# Designing a minibinder against D,D-heptose 1,7-bisphosphate phosphatase

How does a small protein grip a surface that is part backbone, part grease and part charge? This site on D,D-heptose 1,7-bisphosphate phosphatase from Planctomycetota includes a β-strand and nearby helices, where alanines, valines and leucines mingle with acids and arginines. Any polar group a binder covers gives up water and needs a partner in return.

The target sequence: MPCRAVFLDRDGVLCEDRADYVKSWAEWRWVAGTLEGAAALARAGRRLVVITNQACVGKGIVPRTTLDEIHARMEADFAAAGAPLAGVYVCPHTEADACDCRKPKPGLLLAAARDLDLDLAASAFVGDNLRDREAALASGVGRFVLVLTGQGTRWAGEARARGLEVPAAPDLRAAAEMILKQ

The starting binder, 72 residues long: DDEAERKRRRIRALLAVLENKISRRRGYHWGDGDDDSFIRTLIRLLVELIADSDDGEDAAQLRALIAEYAAQ

Here is the predicted structure of the unmutated complex.
Amino acid sequence: MPCRAVFLDRDGVLCEDRADYVKSWAEWRWVAGTLEGAAALARAGRRLVVITNQACVGKGIVPRTTLDEIHARMEADFAAAGAPLAGVYVCPHTEADACDCRKPKPGLLLAAARDLDLDLAASAFVGDNLRDREAALASGVGRFVLVLTGQGTRWAGEARARGLEVPAAPDLRAAAEMILKQ
Amino acid sequence: DDEAERKRRRIRALLAVLENKISRRRGYHWGDGDDDSFIRTLIRLLVELIADSDDGEDAAQLRALIAEYAAQ
Repeated sequence: MPCRAVFLDRDGVLCEDRADYVKSWAEWRWVAGTLEGAAALARAGRRLVVITNQACVGKGIVPRTTLDEIHARMEADFAAAGAPLAGVYVCPHTEADACDCRKPKPGLLLAAARDLDLDLAASAFVGDNLRDREAALASGVGRFVLVLTGQGTRWAGEARARGLEVPAAPDLRAAAEMILKQ
Repeated sequence: DDEAERKRRRIRALLAVLENKISRRRGYHWGDGDDDSFIRTLIRLLVELIADSDDGEDAAQLRALIAEYAAQ
């Protein structure tokens, strides 16, 4: 039986976004409210899945093994908070690689849905960038919520300039409340 | 003490993650399909964390998971 999920962007949603990339666990800073919001979603029966573009790998800035270590520690913190991740899906490519998985393309979302037997139409995506919304639309994920952490205030402004109505929340804790009310 | 309890929770959480990955439940995916580097990284991290711990049960569980992985 397909499960409802909440897909989560990493940078700006889970950890503070860094212009020079998160290059080690020491540089990881949890965004306030994230683990609390994740725990609320997990208690309500949602599968939590991270969907992330990590062009730092394709650019040769962060080795794949280093990113594996960062994500292992991230998964451990999620689990310890009562919000175990069902999956982490990573695109290592730059835009120039013309891959099928880099958001706004839906490849990682479609892979997660197949692997984890997810009901995309009944699922939500939480991100800080409009490319996350585009990936959600392209994959058939039923809801998108923009968080105002990370780059979110900039992209909320861009959405308004384009005439787009994009549900927004100050952080993942508030986004979780929005998702669970419906 | 709080540090020690946080460390134990983290070790147990990582063992659960490793067990899940080894049983071929999907859940860590590079867009180009390389899963084995993550499993090897989890094992290395757990070896380091458990080496600083007195919990023999965690060490025994890790050894069992390594043996299971090696048999695949």

Every structure and outcome here comes from computation, with nothing measured. The binder meets the target through two helices and the strand and loops between them, and each trial modifies the best design so far.

## Trial 1: Arg26 to Asn, His29 to Leu, Phe38 to Trp

Problem: Could Arg26 to Asn, His29 to Leu and Phe38 to Trp together weaken the interaction?

Solution: Yes, they are predicted to weaken it, and are dropped. Originally, loop residue Arg26 lies against target Asp115, strand residue His29 against target Tyr89, and Phe38, in the second helix, against target Asp68, His71 and Ala72. The variant cannot be placed reliably, and no single change can be blamed.

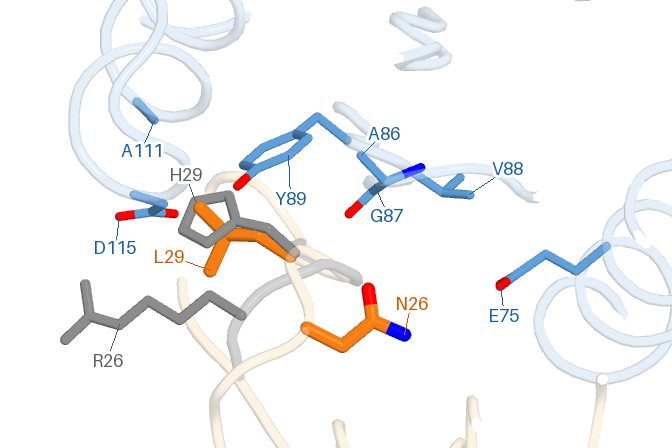
His29 to Leu and Arg26 to Asn, with old side chains gray, new ones orange, and target residues including Tyr89 and Asp115 blue. In every panel, a dashed line is a polar contact in that particular model; the text follows the consensus of the predictions, so the two can differ.

## Trial 2: Arg26 to Asn, Gly31 to Met, Asp34 to Tyr

Problem: Do the loop changes Arg26 to Asn, Gly31 to Met and Asp34 to Tyr raise, lower or preserve binding?

Solution: They roughly preserve predicted binding, so we keep the starting design. Met31 retains the backbone hydrogen bond to target Val90 and adds packing with target Cys101, Leu108 and Ala111. Tyr34 rests on target Arg64, which Asp34 only brushes, while Asn26 loosens the contact with target Asp115. Gains and losses may cancel.

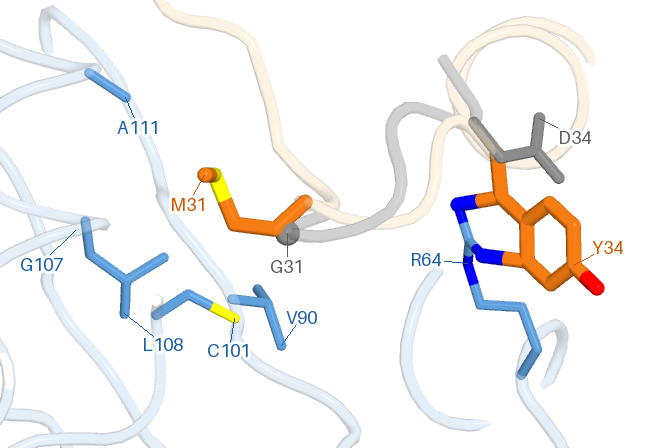
Gly31 to Met and Asp34 to Tyr, with target Arg64, Val90, Cys101, Leu108 and Ala111.

## Trial 3: Trp30 to Lys

Problem: Would Trp30 to Lys compromise the binder's hold?

Solution: Yes, the modelled hold weakens, and Trp30 stays. Its indole reaches from the strand to target Val57, Arg64, Leu67, Val90 and Pro92. With lysine, no dependable arrangement emerges. A thin, charged chain probably suits neither this largely nonpolar patch nor its arginine.

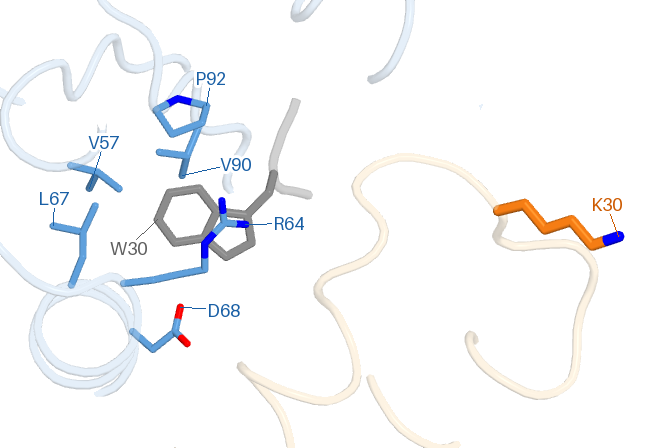
Trp30 to Lys, overlaid on the earlier pose, among target Val57, Arg64, Leu67, Val90 and Pro92.

## Trial 4: Phe38 to Arg

Problem: Is binding lost with Phe38 to Arg?

Solution: Yes, predicted binding declines, so Phe38 remains. Its ring covers target Asp68, His71 and Ala72. You might expect arginine to pair with that aspartate, but the binder's position becomes uncertain, suggesting that this helix face prefers a nonpolar cover.

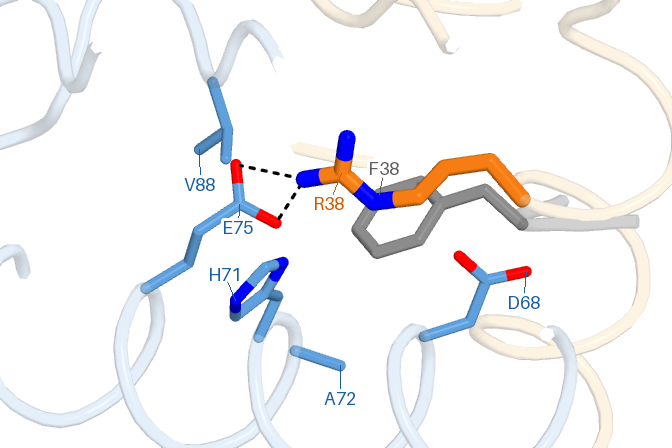
Phe38 to Arg beside target Asp68, His71, Ala72 and Glu75.

## Trial 5: Arg10 to Met, His29 to Leu, Thr41 to His

Problem: Could Arg10 to Met, His29 to Leu and Thr41 to His weaken the interaction?

Solution: Yes, the computed interaction is weaker, and none is kept. Beforehand, Arg10 in the first helix forms a salt bridge with target Asp77, His29 touches target Tyr89, and Thr41 in the second helix meets target Asp68 and Glu69. Afterwards there is no trustworthy complex to inspect. Leu29 also appears in trial 1, which makes it suspect without isolating it.

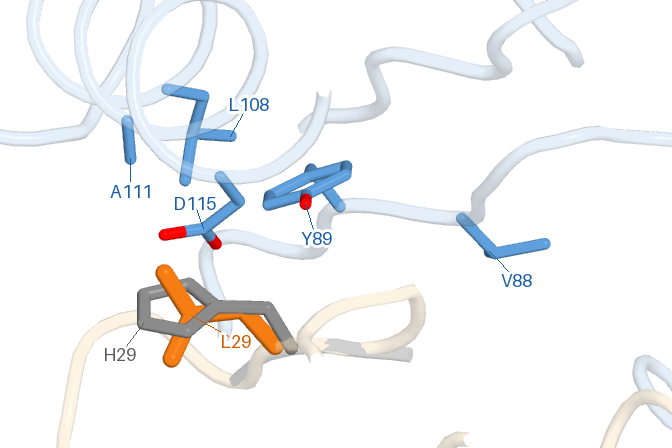
His29 to Leu near target Val88, Tyr89 and Asp115.

## Trial 6: Leu14 to Ala

Problem: Does Leu14 to Ala raise, lower or preserve binding?

Solution: It is expected to roughly preserve it, and is not adopted. Leu14, in the first helix, covers target Ala72 and Ala76; alanine only grazes the latter. Binder Ala13 meanwhile moves from target Ala76 to Ala79 and Ala80, perhaps compensating.

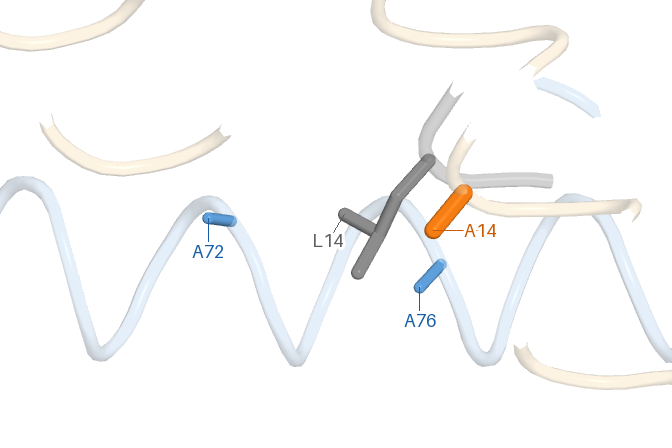
Leu14 to Ala opposite target Ala72 and Ala76.

## Trial 7: Leu42 to Val

Problem: Would Leu42 to Val compromise the hold?

Solution: Unlikely; the predicted hold tightens, and Val42 joins the best design so far. In the second helix, leucine presses on target Ala72, which valine scarcely reaches. Binder Phe38 gains contact with target Glu75, while binder Leu45 leaves target Arg73. The shorter side chain may let the helix settle differently.

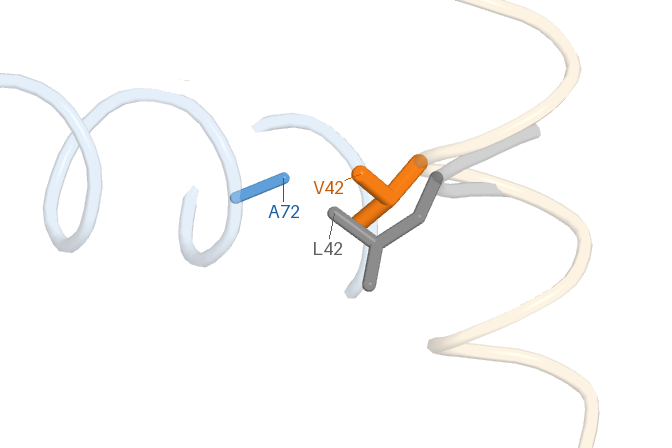
Leu42 to Val beside target Ala72.

## Trial 8: Tyr28 to Arg, Trp30 to Phe, Phe38 to Met

Problem: Is binding lost with Tyr28 to Arg, Trp30 to Phe and Phe38 to Met?

Solution: Yes, computed binding falls sharply, and all are discarded. From the strand, Tyr28 hydrogen-bonds to target Asp68 and His71 and lies against target His71 and Val88. Neither Arg28 nor Phe30 keeps a stable contact, and Met38 retains only target Asp68 and Ala72. The binder shifts, and its residues 29 and 31 lose their backbone bonds to target Val90. The original aromatics probably act together to seat the strand.

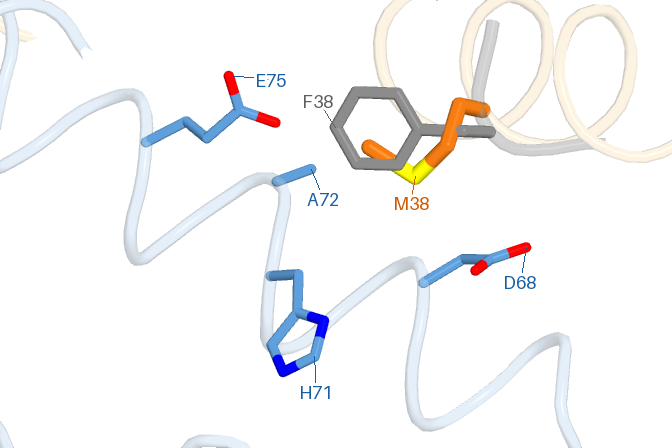
Phe38 to Met with target Asp68, His71, Ala72 and Glu75.

## Trial 9: Gly27 to Arg

Problem: Could Gly27 to Arg weaken the interaction?

Solution: Yes, it is predicted to weaken it greatly, and is set aside. Gly27 begins the strand, pairing backbone to backbone with target Val88; the variant finds no convincing placement. The change puts a fourth consecutive arginine after binder residues 24 to 26, possibly crowding positive charge near target Arg47.

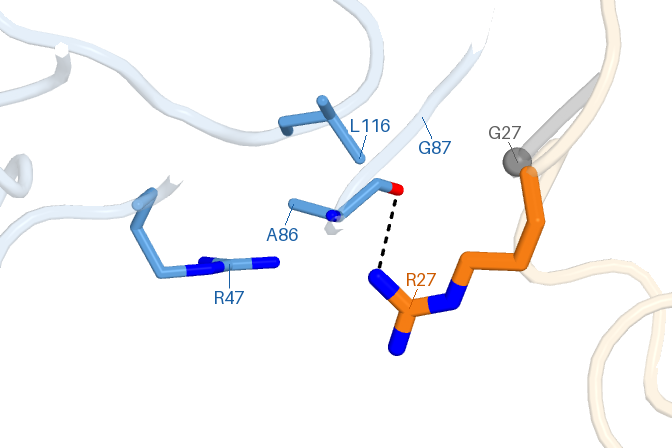
Gly27 to Arg near target Arg47, Ala86, Gly87 and Leu116.

## Trial 10: Lys7 to Arg

Problem: Does Lys7 to Arg raise, lower or preserve binding?

Solution: It lowers predicted binding, so Lys7 stays. Neither side chain at this first-helix position consistently touches the target. Elsewhere, binder Phe38 loses target Glu75, while binder Arg10 and Leu45 gain target Asp77 and Arg73, respectively. These contacts do not clearly explain the decline.

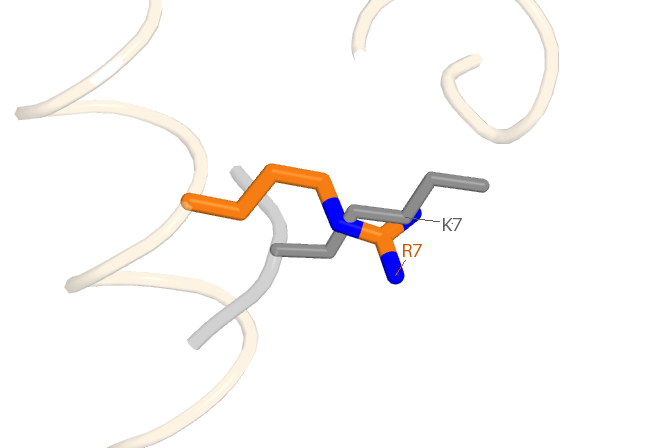
Lys7 to Arg, with no target residue close enough to draw.

## Trial 11: Trp30 to Lys

Problem: With Val42 in place, would Trp30 to Lys compromise the hold?

Solution: Yes, the modelled hold suffers severely, and tryptophan is retained. The change removes the ring that covers target Val57, Leu67, Val90 and Pro92, and again the complex is uncertain. That patch seems to need a broad nonpolar partner in both settings.

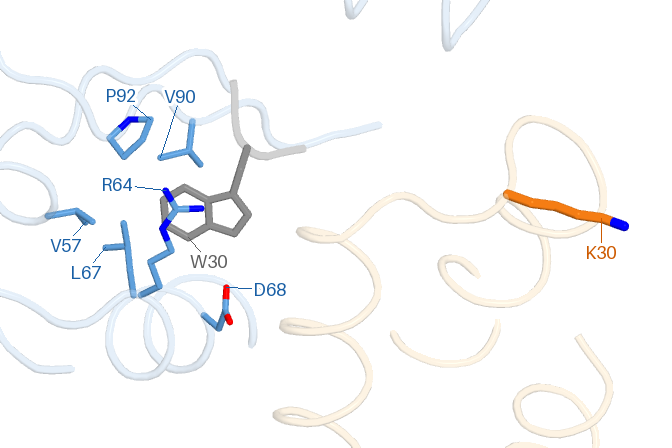
Trp30 to Lys, superimposed on the earlier pose, with target Val57, Arg64, Leu67, Val90 and Pro92.

## Trial 12: His29 to Arg

Problem: Is binding lost with His29 to Arg?

Solution: Yes, expected binding declines, and the variant is dropped. Arg29 keeps histidine's backbone bonds to target Val88 and Val90 and its packing against target Tyr89. It adds a salt bridge to target Asp115 but approaches positive target Arg114, and binder Phe38 loses target Glu75. Since binder Arg26 already pairs with that aspartate, another arginine may add more repulsion than attraction.

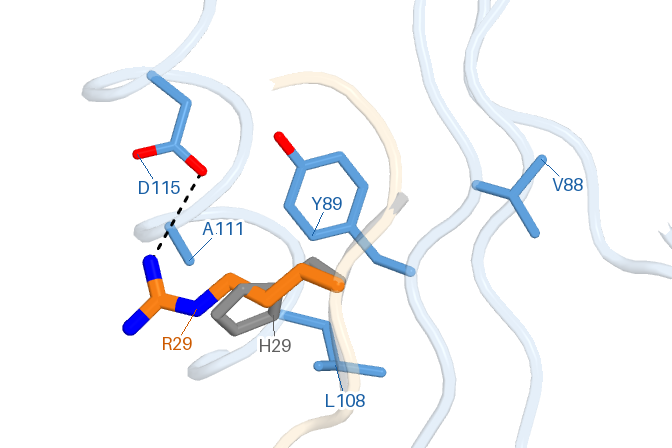
His29 to Arg beside target Val88, Tyr89 and Asp115.

## Trial 13: Arg25 to Glu, Arg26 to Ser, His29 to Arg

Problem: Could Arg25 to Glu, Arg26 to Ser and His29 to Arg weaken the interaction?

Solution: Unlikely; they are predicted to strengthen it, and all three carry forward. Loop position 25, previously without a stable partner, gains a backbone hydrogen bond with target Arg47. Position 26 trades target Asp115 for Ala86, whose backbone now also pairs with binder Gly27. Arg29 bridges to target Asp115, this time without the close approach to target Arg114.

Because Arg29 alone fares worse, the loop changes make the difference from trial 12. They plausibly free the aspartate and reduce local positive charge, though we cannot separate their contributions.

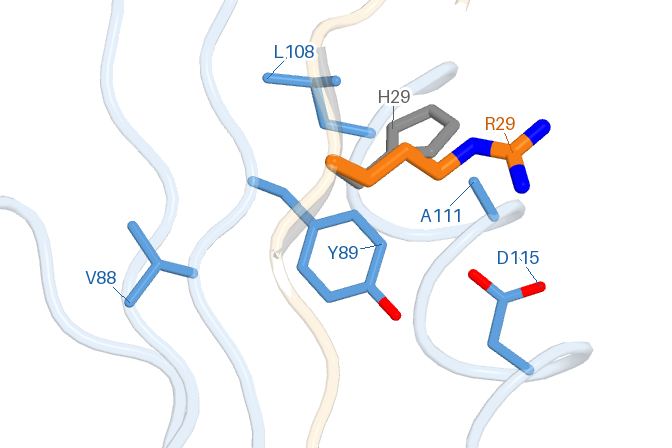
His29 to Arg with target Tyr89, Ala111 and Asp115.

## Trial 14: Asp32 to Tyr

Problem: Does Asp32 to Tyr raise, lower or preserve binding?

Solution: It lowers computed binding, so Asp32 remains. In the loop after the strand, aspartate forms a salt bridge with target Arg64 and touches target His93. Tyrosine keeps the histidine contact and reaches target Cys99 but forfeits the bridge, and binder Ser26 stops packing against target Ala86. The new contact apparently cannot repay those losses.

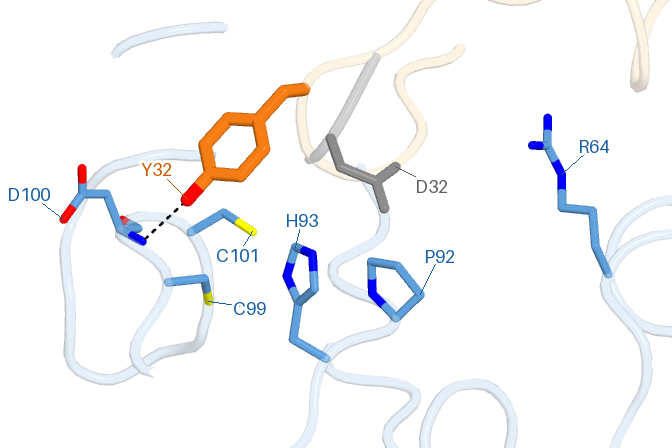
Asp32 to Tyr near target Arg64, His93 and Cys99.

## Trial 15: Val17 to Trp, Tyr28 to Lys, Arg29 to His

Problem: Would Val17 to Trp, Tyr28 to Lys and Arg29 to His compromise the hold?

Solution: Yes, the predicted hold is far weaker, and none is adopted. Val17, in the first helix, sits against target Glu75, Tyr28 bonds to target Asp68 and His71, and Arg29 pairs with target Asp115. The variant has no reliable bound geometry. Added bulk, the missing phenol and the lost charge could each contribute.

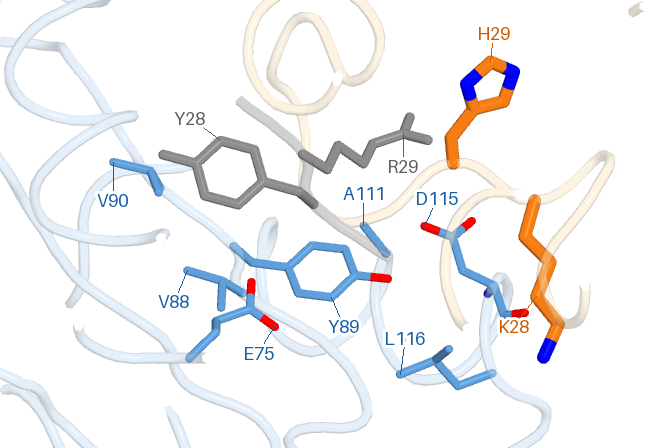
Tyr28 to Lys and Arg29 to His, overlaid on the earlier pose, with target Val88, Tyr89, Val90 and Asp115.

## Trial 16: Gly27 to Arg

Problem: With Glu25, Ser26 and Arg29 in the binder, is binding lost with Gly27 to Arg?

Solution: No, predicted binding improves, and the change is kept. Arg27 preserves glycine's backbone bonds to target Ala86 and Val88, lays its side chain against target Asp115 and Leu116, and forms a salt bridge with that aspartate.

Why does trial 9 differ? The two variants differ only at binder positions 25, 26 and 29, so the answer lies in the neighbours. Removing the arginines at 25 and 26 probably leaves room, in space and in charge, for one at 27.

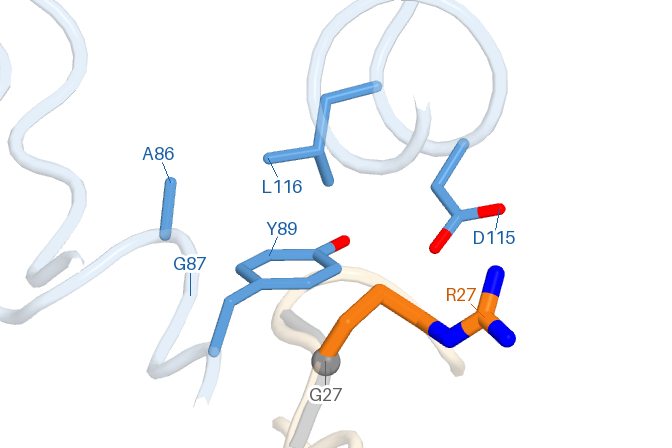
Gly27 to Arg with target Ala86, Tyr89, Asp115 and Leu116.

## The resulting design

The best design overall: DDEAERKRRRIRALLAVLENKISRESRYRWGDGDDDSFIRTVIRLLVELIADSDDGEDAAQLRALIAEYAAQ

It carries Arg25 to Glu, Arg26 to Ser, Gly27 to Arg, His29 to Arg and Leu42 to Val. Its interface is confidently modelled, and it is predicted to bind far better than the start.

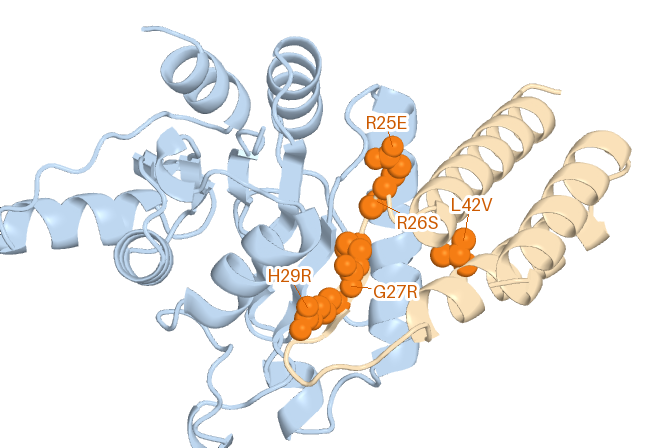
The final complex, with the target pale blue, the binder pale orange and side chains that differ from the start as orange spheres.

## What does this target want?

The predictions favor a binder whose residues 27 to 31 pair with the backbone of target Ala86, Val88 and Val90, supported by aromatics. Binder Trp30 covers the patch around target Val57 and Leu67, and binder Phe38 covers the helix around target Ala72. Binder Tyr28 adds hydrogen bonds to target Asp68 and His71, though it is never changed alone.

Around this core, they favor an acid at binder position 32 for target Arg64, and valine over leucine at 42. Arginines at binder positions 27 and 29 suit target Asp115 when the preceding loop carries Glu25 and Ser26. Binder position 14 tolerates a smaller side chain, while added bulk at 31 and 34 brings no net gain in the combination tried.

The predictions argue against replacing the aromatics with positive side chains, trading the salt bridge at 32 for packing, or adding arginine to the strand while the loop before it is still crowded with arginines.